Target: an archaeal DUF4443 domain-containing protein.

Target sequence: MEAIRQLLEVREVKGPAPAFTSVQLLYAVILIGSSAVMGRKRLKDLLGIGEGSVRTMVSRLVSNGLASSSREGLRLTEKGMELYSYLNKTISELKRVVFEMPWDAKHNFGLVVRGMAGRVSTGVEERDEAVRNGASAAMVLTYTESGLEMPRVSNLSLERPEFAGRIISLFNPSVGDVVIIAGADDEMRSRYAALAAAVKLAVGKA

Starting binder sequence: MTEKELEKELKKEFKKFKKELKKNKKKFKNSKLQEILDGGKSAKEALIFYYVVPLPKEFKPFIPYFKKFLEILDKIRKLK

Modelled complex:
Amino acid sequence: MEAIRQLLEVREVKGPAPAFTSVQLLYAVILIGSSAVMGRKRLKDLLGIGEGSVRTMVSRLVSNGLASSSREGLRLTEKGMELYSYLNKTISELKRVVFEMPWDAKHNFGLVVRGMAGRVSTGVEERDEAVRNGASAAMVLTYTESGLEMPRVSNLSLERPEFAGRIISLFNPSVGDVVIIAGADDEMRSRYAALAAAVKLAVGKA
Amino acid sequence: MTEKELEKELKKEFKKFKKELKKNKKKFKNSKLQEILDGGKSAKEALIFYYVVPLPKEFKPFIPYFKKFLEILDKIRKLK
Repeated sequence: MEAIRQLLEVREVKGPAPAFTSVQLLYAVILIGSSAVMGRKRLKDLLGIGEGSVRTMVSRLVSNGLASSSREGLRLTEKGMELYSYLNKTISELKRVVFEMPWDAKHNFGLVVRGMAGRVSTGVEERDEAVRNGASAAMVLTYTESGLEMPRVSNLSLERPEFAGRIISLFNPSVGDVVIIAGADDEMRSRYAALAAAVKLAVGKA
Repeated sequence: MTEKELEKELKKEFKKFKKELKKNKKKFKNSKLQEILDGGKSAKEALIFYYVVPLPKEFKPFIPYFKKFLEILDKIRKLK
């Protein structure tokens, strides 16, 4: 947690528009940690950002002691692996949603935020974070002993069991988890919107 | 208030919402949100859209209806 806060706080210091977002930076940690070694070109392609932005991002990870660079590519340090372990334990991989959502979007991606149902009030704050990061719509669901719920509005497991069943089958949440699905007309925007909402929920804001 | 009285109040407020939505139908043409809300049969269905889609500014007058629906639903839950 402290390493996350330090990494994110440096971004607010000064200067022109940032080369990358905090969500992109944390996603980079997840991607590097998921591989034995990560090439810069592959990282650039997976993140969907420019070469200059990747260079700045790598420099920041190295200077913060989270990654090391060699001829073979990038690896996480022991400190970087600790951050990765927290993120990977808390935020699931993104999955494409191919079944119909109650909105129009060309791309829908979702994920699980583990153990965070108690942090969700209505889900509107997390929906708004997804929209700020490119979504046209987003759905925030809690998985409780009563089923998959839109908090204070609907128990989808009871009221829309086929829809709830598709979500549960795809994401396989445990009791206490949150499912976030974000829609956008661009694939990368859908992915980053879901991640942004997840990060807001998982990291919190002081 | 009893659960039955609260459900009656919810249905009454939903009727007001639908009536107002119909009154403003021309204002909302070409809106996917308006089409879905017109087809909705309950306050819960309307709330689902309020929760998943950011409201366009022309729907701002309807925010009090959504808040009232939520208030009534919260009261019903507290009785159980």

All structures and binding outcomes here are computed predictions, not measurements.

## Variant 1

Q: What does L47S/Y51F, in helix 3, do to the starting design?

A: It is expected to hurt badly, so the starting design remains the current lead. Binder L47 only grazes target V153, while Y51 rests against target T122, V124, M150 and V153. The edits remove a hydrophobic side chain and a ring hydroxyl, but the variant cannot be placed reliably on the target, so contacts cannot explain the loss.

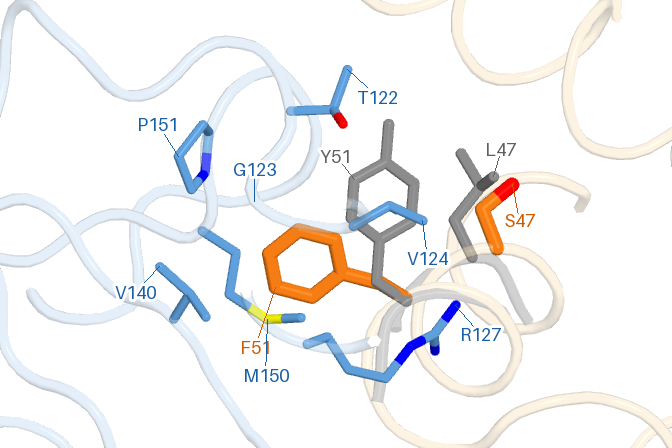
L47S/Y51F near target T122, V124 and M150, with old side chains gray, new ones orange and target residues blue. In every panel, a dashed line is a polar contact in that particular model; a bond that most other predictions lack is treated as absent in the text.

## Variant 2

Q: How does K44N/P54A, in helix 3 and the following loop, fare?

A: The pair is expected to hurt and is dropped. Binder K44 trades its salt bridge with target E159 for a hydrogen bond to the backbone of target V153. A54 still touches target V131 and adds a backbone hydrogen bond with target S136. The lost charge pair may outweigh these gains, though removing proline could also loosen the loop.

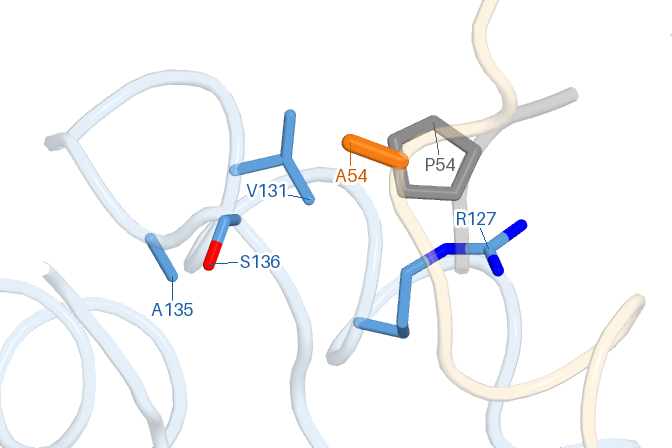
P54A beside target R127, V131 and S136.

## Variant 3

Q: What happens with Y51N alone?

A: This edit is expected to help, and the variant becomes the current lead. Asparagine gives up the ring's packing against target T122, V124 and V153, but keeps the target M150 contact and the backbone hydrogen bond to target R127. It also hydrogen-bonds to the backbone of target T122, while binder K44 settles against target E159. A small, neutral amide may fit here more comfortably than a ring.

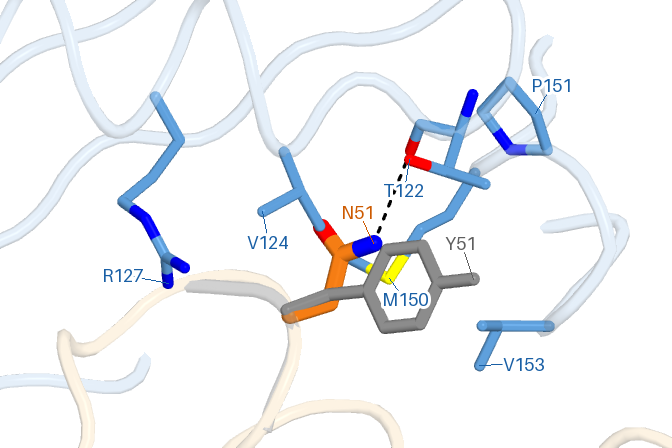
Y51N among target T122, V124, R127 and M150.

## Variant 4

Q: What comes of I48Y/D74V, in helices 3 and 4?

A: Together they are expected to hurt, and neither is kept. Y48 reaches beyond target M150 to P102 and R160, but uncharged V74 cannot replace the salt bridge from binder D74 to target R152. Binder F49 also loses touch with target P102. The missing bridge is a plausible cause, although the tyrosine may contribute.

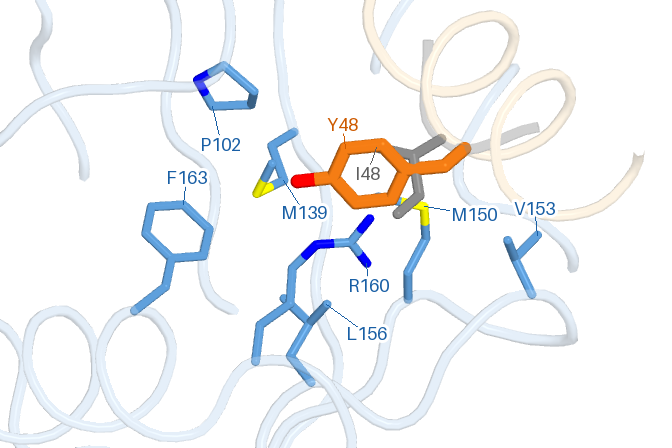
I48Y near target P102, M150 and R160.

## Variant 5

Q: What is the effect of V52S, at the end of helix 3?

A: Little change is expected, and the current lead keeps V52. Valine nestles against target W103, A138 and M139, whereas the smaller, polar serine retains only the W103 packing. The backbone-to-backbone hydrogen bond with target A138 survives, which may explain why the edit is tolerated despite some lost contacts nearby.

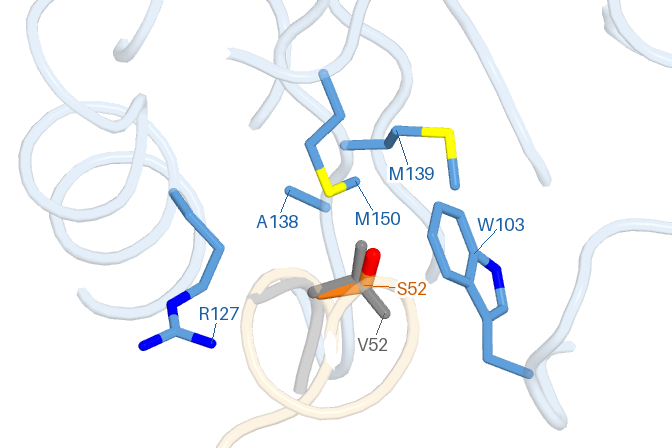
V52S beside target W103, A138 and M139.

## Variant 6

Q: How does L70Q, in helix 4, compare with the current lead?

A: It comes out about level and is not adopted. Leucine leans on target R152, while glutamine hydrogen-bonds to that residue's backbone. Binder N51 meanwhile loses its bond to target T122. Exchanging a nonpolar contact for a polar one seems an even trade here.

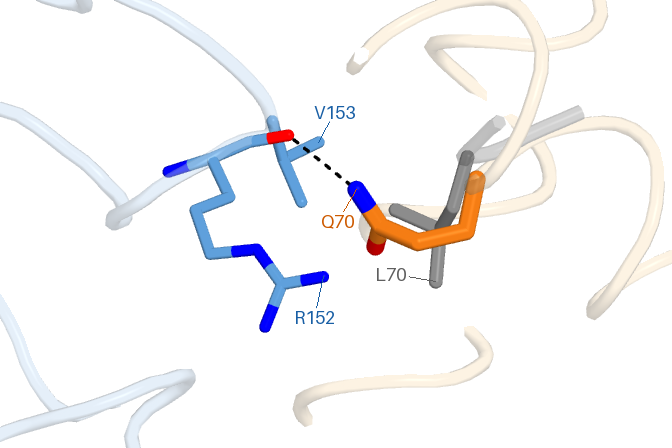
L70Q next to target R152 and V153.

## Variant 7

Q: What does I48M do in helix 3?

A: It is expected to make no real difference, so the current lead stands. The longer, flexible methionine keeps isoleucine's contact with target M150 and extends to V153 and S154. Binder F49 leaves target P102, however, perhaps offsetting the wider coverage.

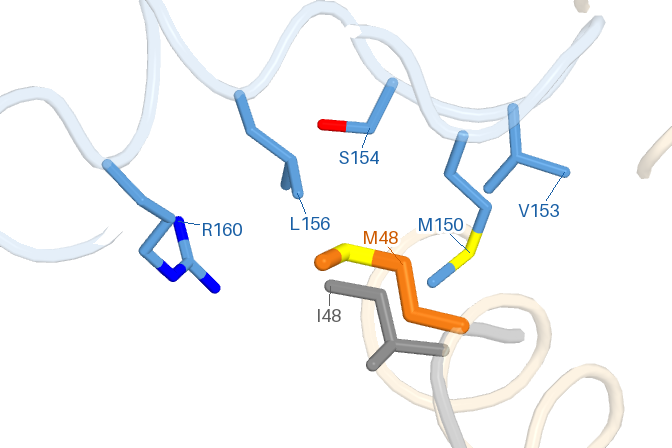
I48M alongside target M150, V153 and S154.

## Variant 8

Q: And K32M/L47I, in helices 2 and 3?

A: This combination is expected to hurt greatly and is set aside. Binder K32 only brushes target D104, and M32 finds no lasting partner. I47 touches target V153 as leucine does. Packing between binder K44 and target E159, and between binder F49 and target P102, disappears, but such modest shifts do not explain so large a drop.

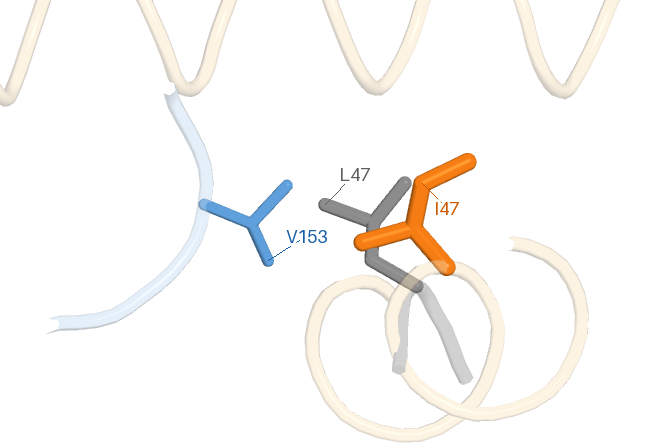
L47I beside target V153.

## Variant 9

Q: Where does L47V/V52R, both in helix 3, leave the design?

A: The edits are expected to hurt, and the current lead is unchanged. V47 still meets target V153. R52 keeps the backbone bond with target A138 and stretches across target P102, W103, M139 and M150. Placing a charge on that largely nonpolar surface may be costly, and valine at 47 is also less suited to a helix than leucine.

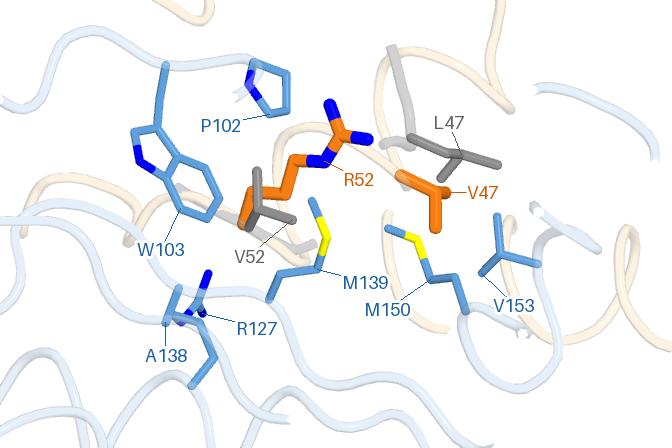
L47V/V52R with target W103, M139, M150 and V153.

## Variant 10

Q: What follows from D74W alone, in helix 4?

A: It is expected to hurt severely, so D74 stays. Tryptophan forfeits the salt bridge with target R152 and makes no stable contact in return. Binder L70 also comes off that arginine. This single edit suggests that the charge pair matters, though the bulky ring may do its own damage.

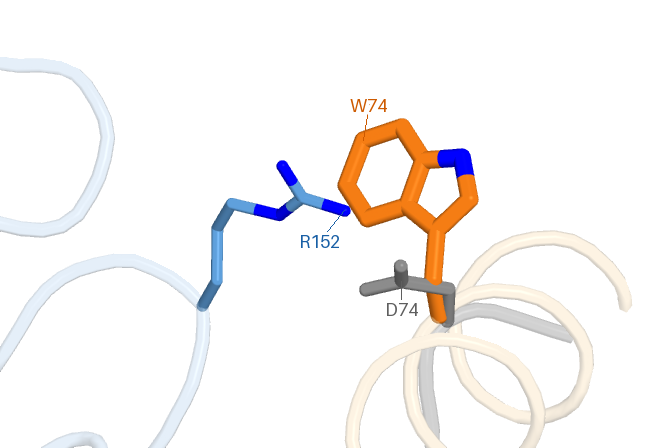
D74W near target R152.

## Variant 11

Q: How does N51W/V53Q/P54D, where helix 3 runs into the loop, turn out?

A: The set is expected to hurt a great deal and is discarded. W51 spreads over target T122, V124, M150 and V153, Q53 preserves a backbone bond to target R127, and D54 adds one with target S136. Binder V52, however, stops packing against target A138. The large ring or the altered loop may strain this segment, but the contacts identify no clear cause.

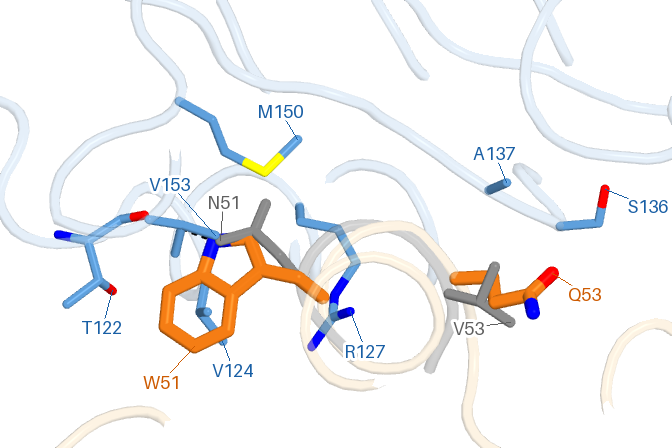
N51W/V53Q among target T122, V124, R127 and M150.

## Variant 12

Q: What about N51E/V52A, in helix 3?

A: These edits are expected to hurt sharply, and neither carries forward. E51 forms a salt bridge with target R152, while binder D74 loses its own, suggesting that the acids compete for the arginine. A52 keeps its backbone bond but sheds packing with target A138 and M139. Serine sheds the same packing with little effect, so suspicion falls more on E51, without proof.

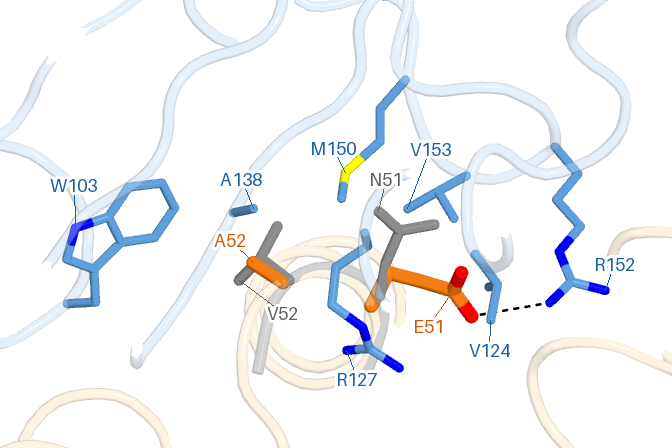
N51E/V52A near target W103, A138, M150 and R152.

## Variant 13

Q: What does I48K/F49P, within helix 3, bring?

A: It is expected to hurt heavily and is not kept. K48 leaves target M150 and pairs with target E159, which loses its bridge to binder K44. The new lysine also lies near the positive target R160. P49 loses the contact with target P102, and proline may distort the helix, consistent with binder N51 losing its backbone bond to target R127.

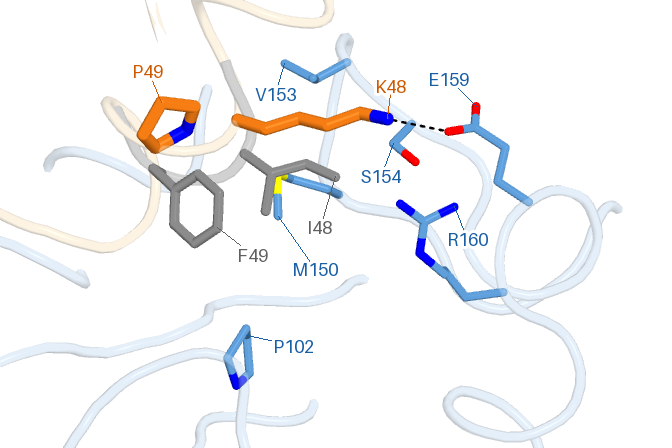
I48K/F49P with target P102, M150, E159 and R160.

## Variant 14

Q: How does the design respond to L70Y, in helix 4?

A: Predicted binding is essentially unchanged, and the current lead stays. Tyrosine maintains the contact with target R152 and also reaches target T122 and V153. Position 70 appears to accept varied side chains, with no evident reward for covering more surface.

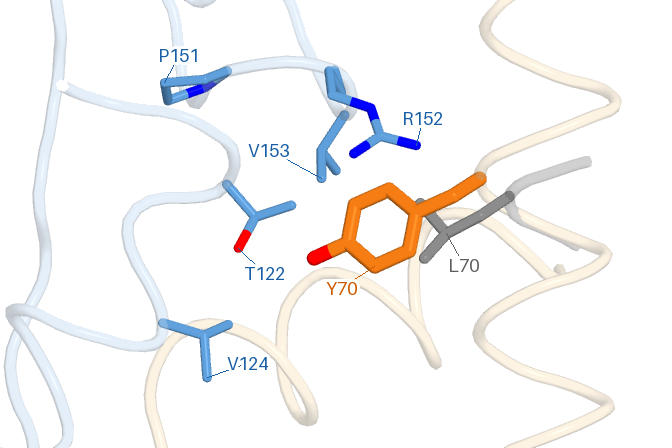
L70Y beside target T122, R152 and V153.

## Variant 15

Q: What results from Y50K/K78E, in helices 3 and 4?

A: The pair is expected to help, and both edits enter the current lead. K50 makes the same backbone hydrogen bond to target R127 as tyrosine, and position 78 has no persistent target contact before or after. Binder N51 gains contact with target V124 and loses its bond to target T122. These changes do not readily explain the benefit, and neither edit can be credited alone.

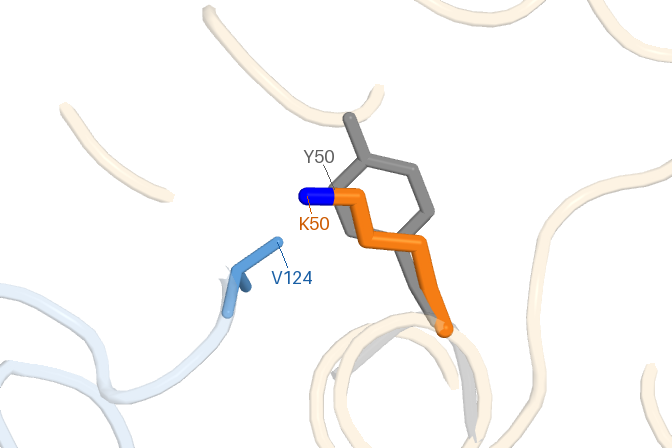
Y50K near target V124.

## Variant 16

Q: What happens when G40K/I48M/L70Q alters a loop and helices 3 and 4?

A: The combination is expected to help, making this the current lead. M48 spans target M150, V153 and S154, Q70 swaps packing for a hydrogen bond to the backbone of target R152, and position 40 still has no regular target partner. Binder P54 gains contact with target R127, while binder N51 leaves target M150. I48M and L70Q are each neutral on an earlier lead, so the gain could reflect their pairing, G40K or the changed background.

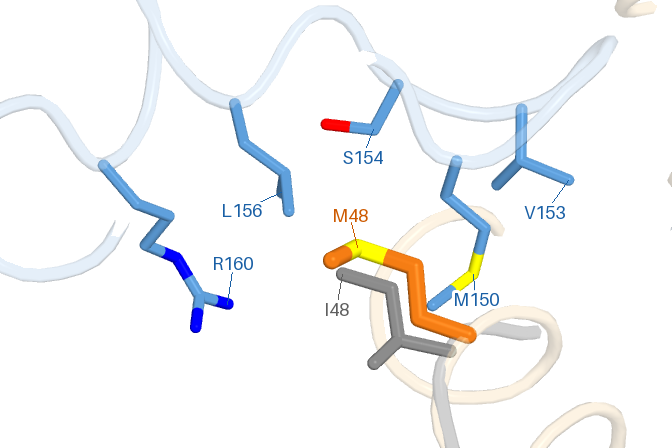
I48M against target M150, V153 and S154.

## Variant 17

Q: What does R77K change in helix 4?

A: It is expected neither to help nor to hurt, and R77 is retained. Binder R77 lies against target R152 and hydrogen-bonds to its backbone, bringing positive charges close together. K77 gives all this up and only skims target E149. Relief from repulsion may balance the lost contacts.

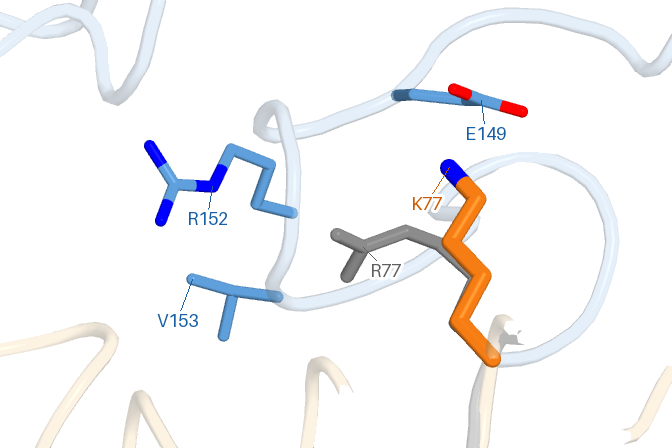
R77K near target E149 and R152.

## Variant 18

Q: How does F49K/N51E/D74E, across helices 3 and 4, fare?

A: It is expected to hurt badly and is dropped. In the current lead, F49 grazes target P102, N51 meets target V124 and R127, and D74 pairs with target R152. The variant has no dependable modelled placement, so its contacts are unknown. N51E again accompanies a large loss, but the added lysine or the longer acid at 74 could share the blame.

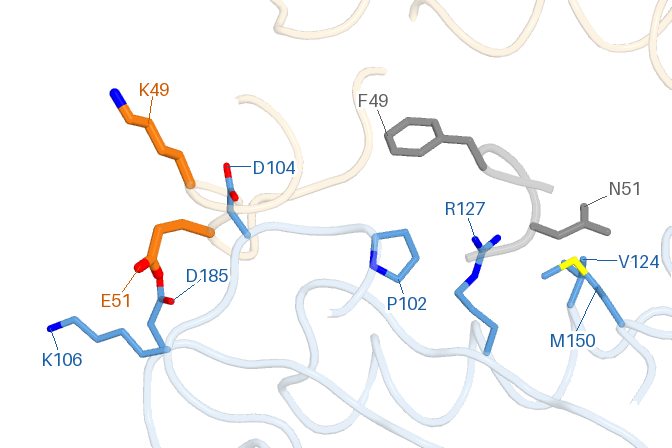
F49K/N51E, overlaid on the earlier design's pose, near target P102, V124, R127 and M150.

## The resulting design

The best design overall is variant 16, which carries G40K/I48M/Y50K/Y51N/L70Q/K78E. It is predicted to bind far better than the starting design, and its interface is modelled with confidence.

Final binder sequence: MTEKELEKELKKEFKKFKKELKKNKKKFKNSKLQEILDGKKSAKEALMFKNVVPLPKEFKPFIPYFKKFQEILDKIRELK

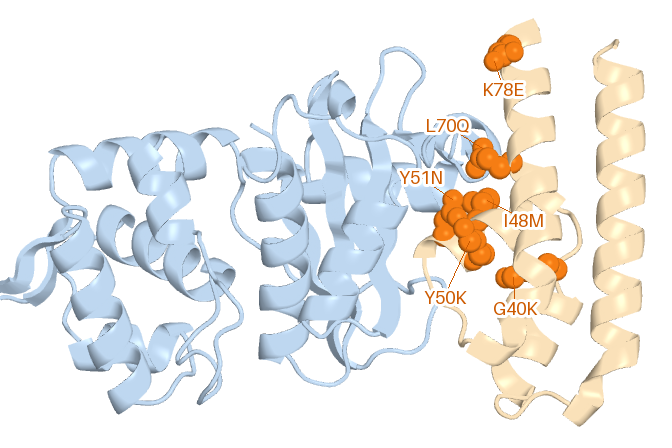
The whole final complex, with the target pale blue, the binder pale orange and side chains that differ from the start as orange spheres.

## What this target wants

The predictions favor a binder whose helix 3 lays nonpolar side chains on the target: L47 against target V153, methionine or isoleucine at 48 against target M150, and V52 against target W103, A138 and M139. Serine is tolerated at 52. Backbone hydrogen bonds tie binder positions 50 and 51 to target R127, and 52 to target A138, while binder P54 covers target R127 and V131. At 51, small, neutral asparagine is preferred, the only edit expected to help on its own.

Around this core, the predictions favor a positive K44 facing target E159 and, especially, a negative D74 facing target R152. Binder position 70 is more permissive, accepting leucine, glutamine or tyrosine, and 77 takes arginine or lysine. K40, K50 and E78 are supported only as parts of combinations.

The predictions argue against removing either salt bridge or adding a charge that competes for it, as binder K48 and E51 appear to do. Proline at 49, tryptophan at 51, arginine at 52 and replacements of L47 or P54 also warrant caution: each appears only in variants expected to hurt, though always alongside other edits.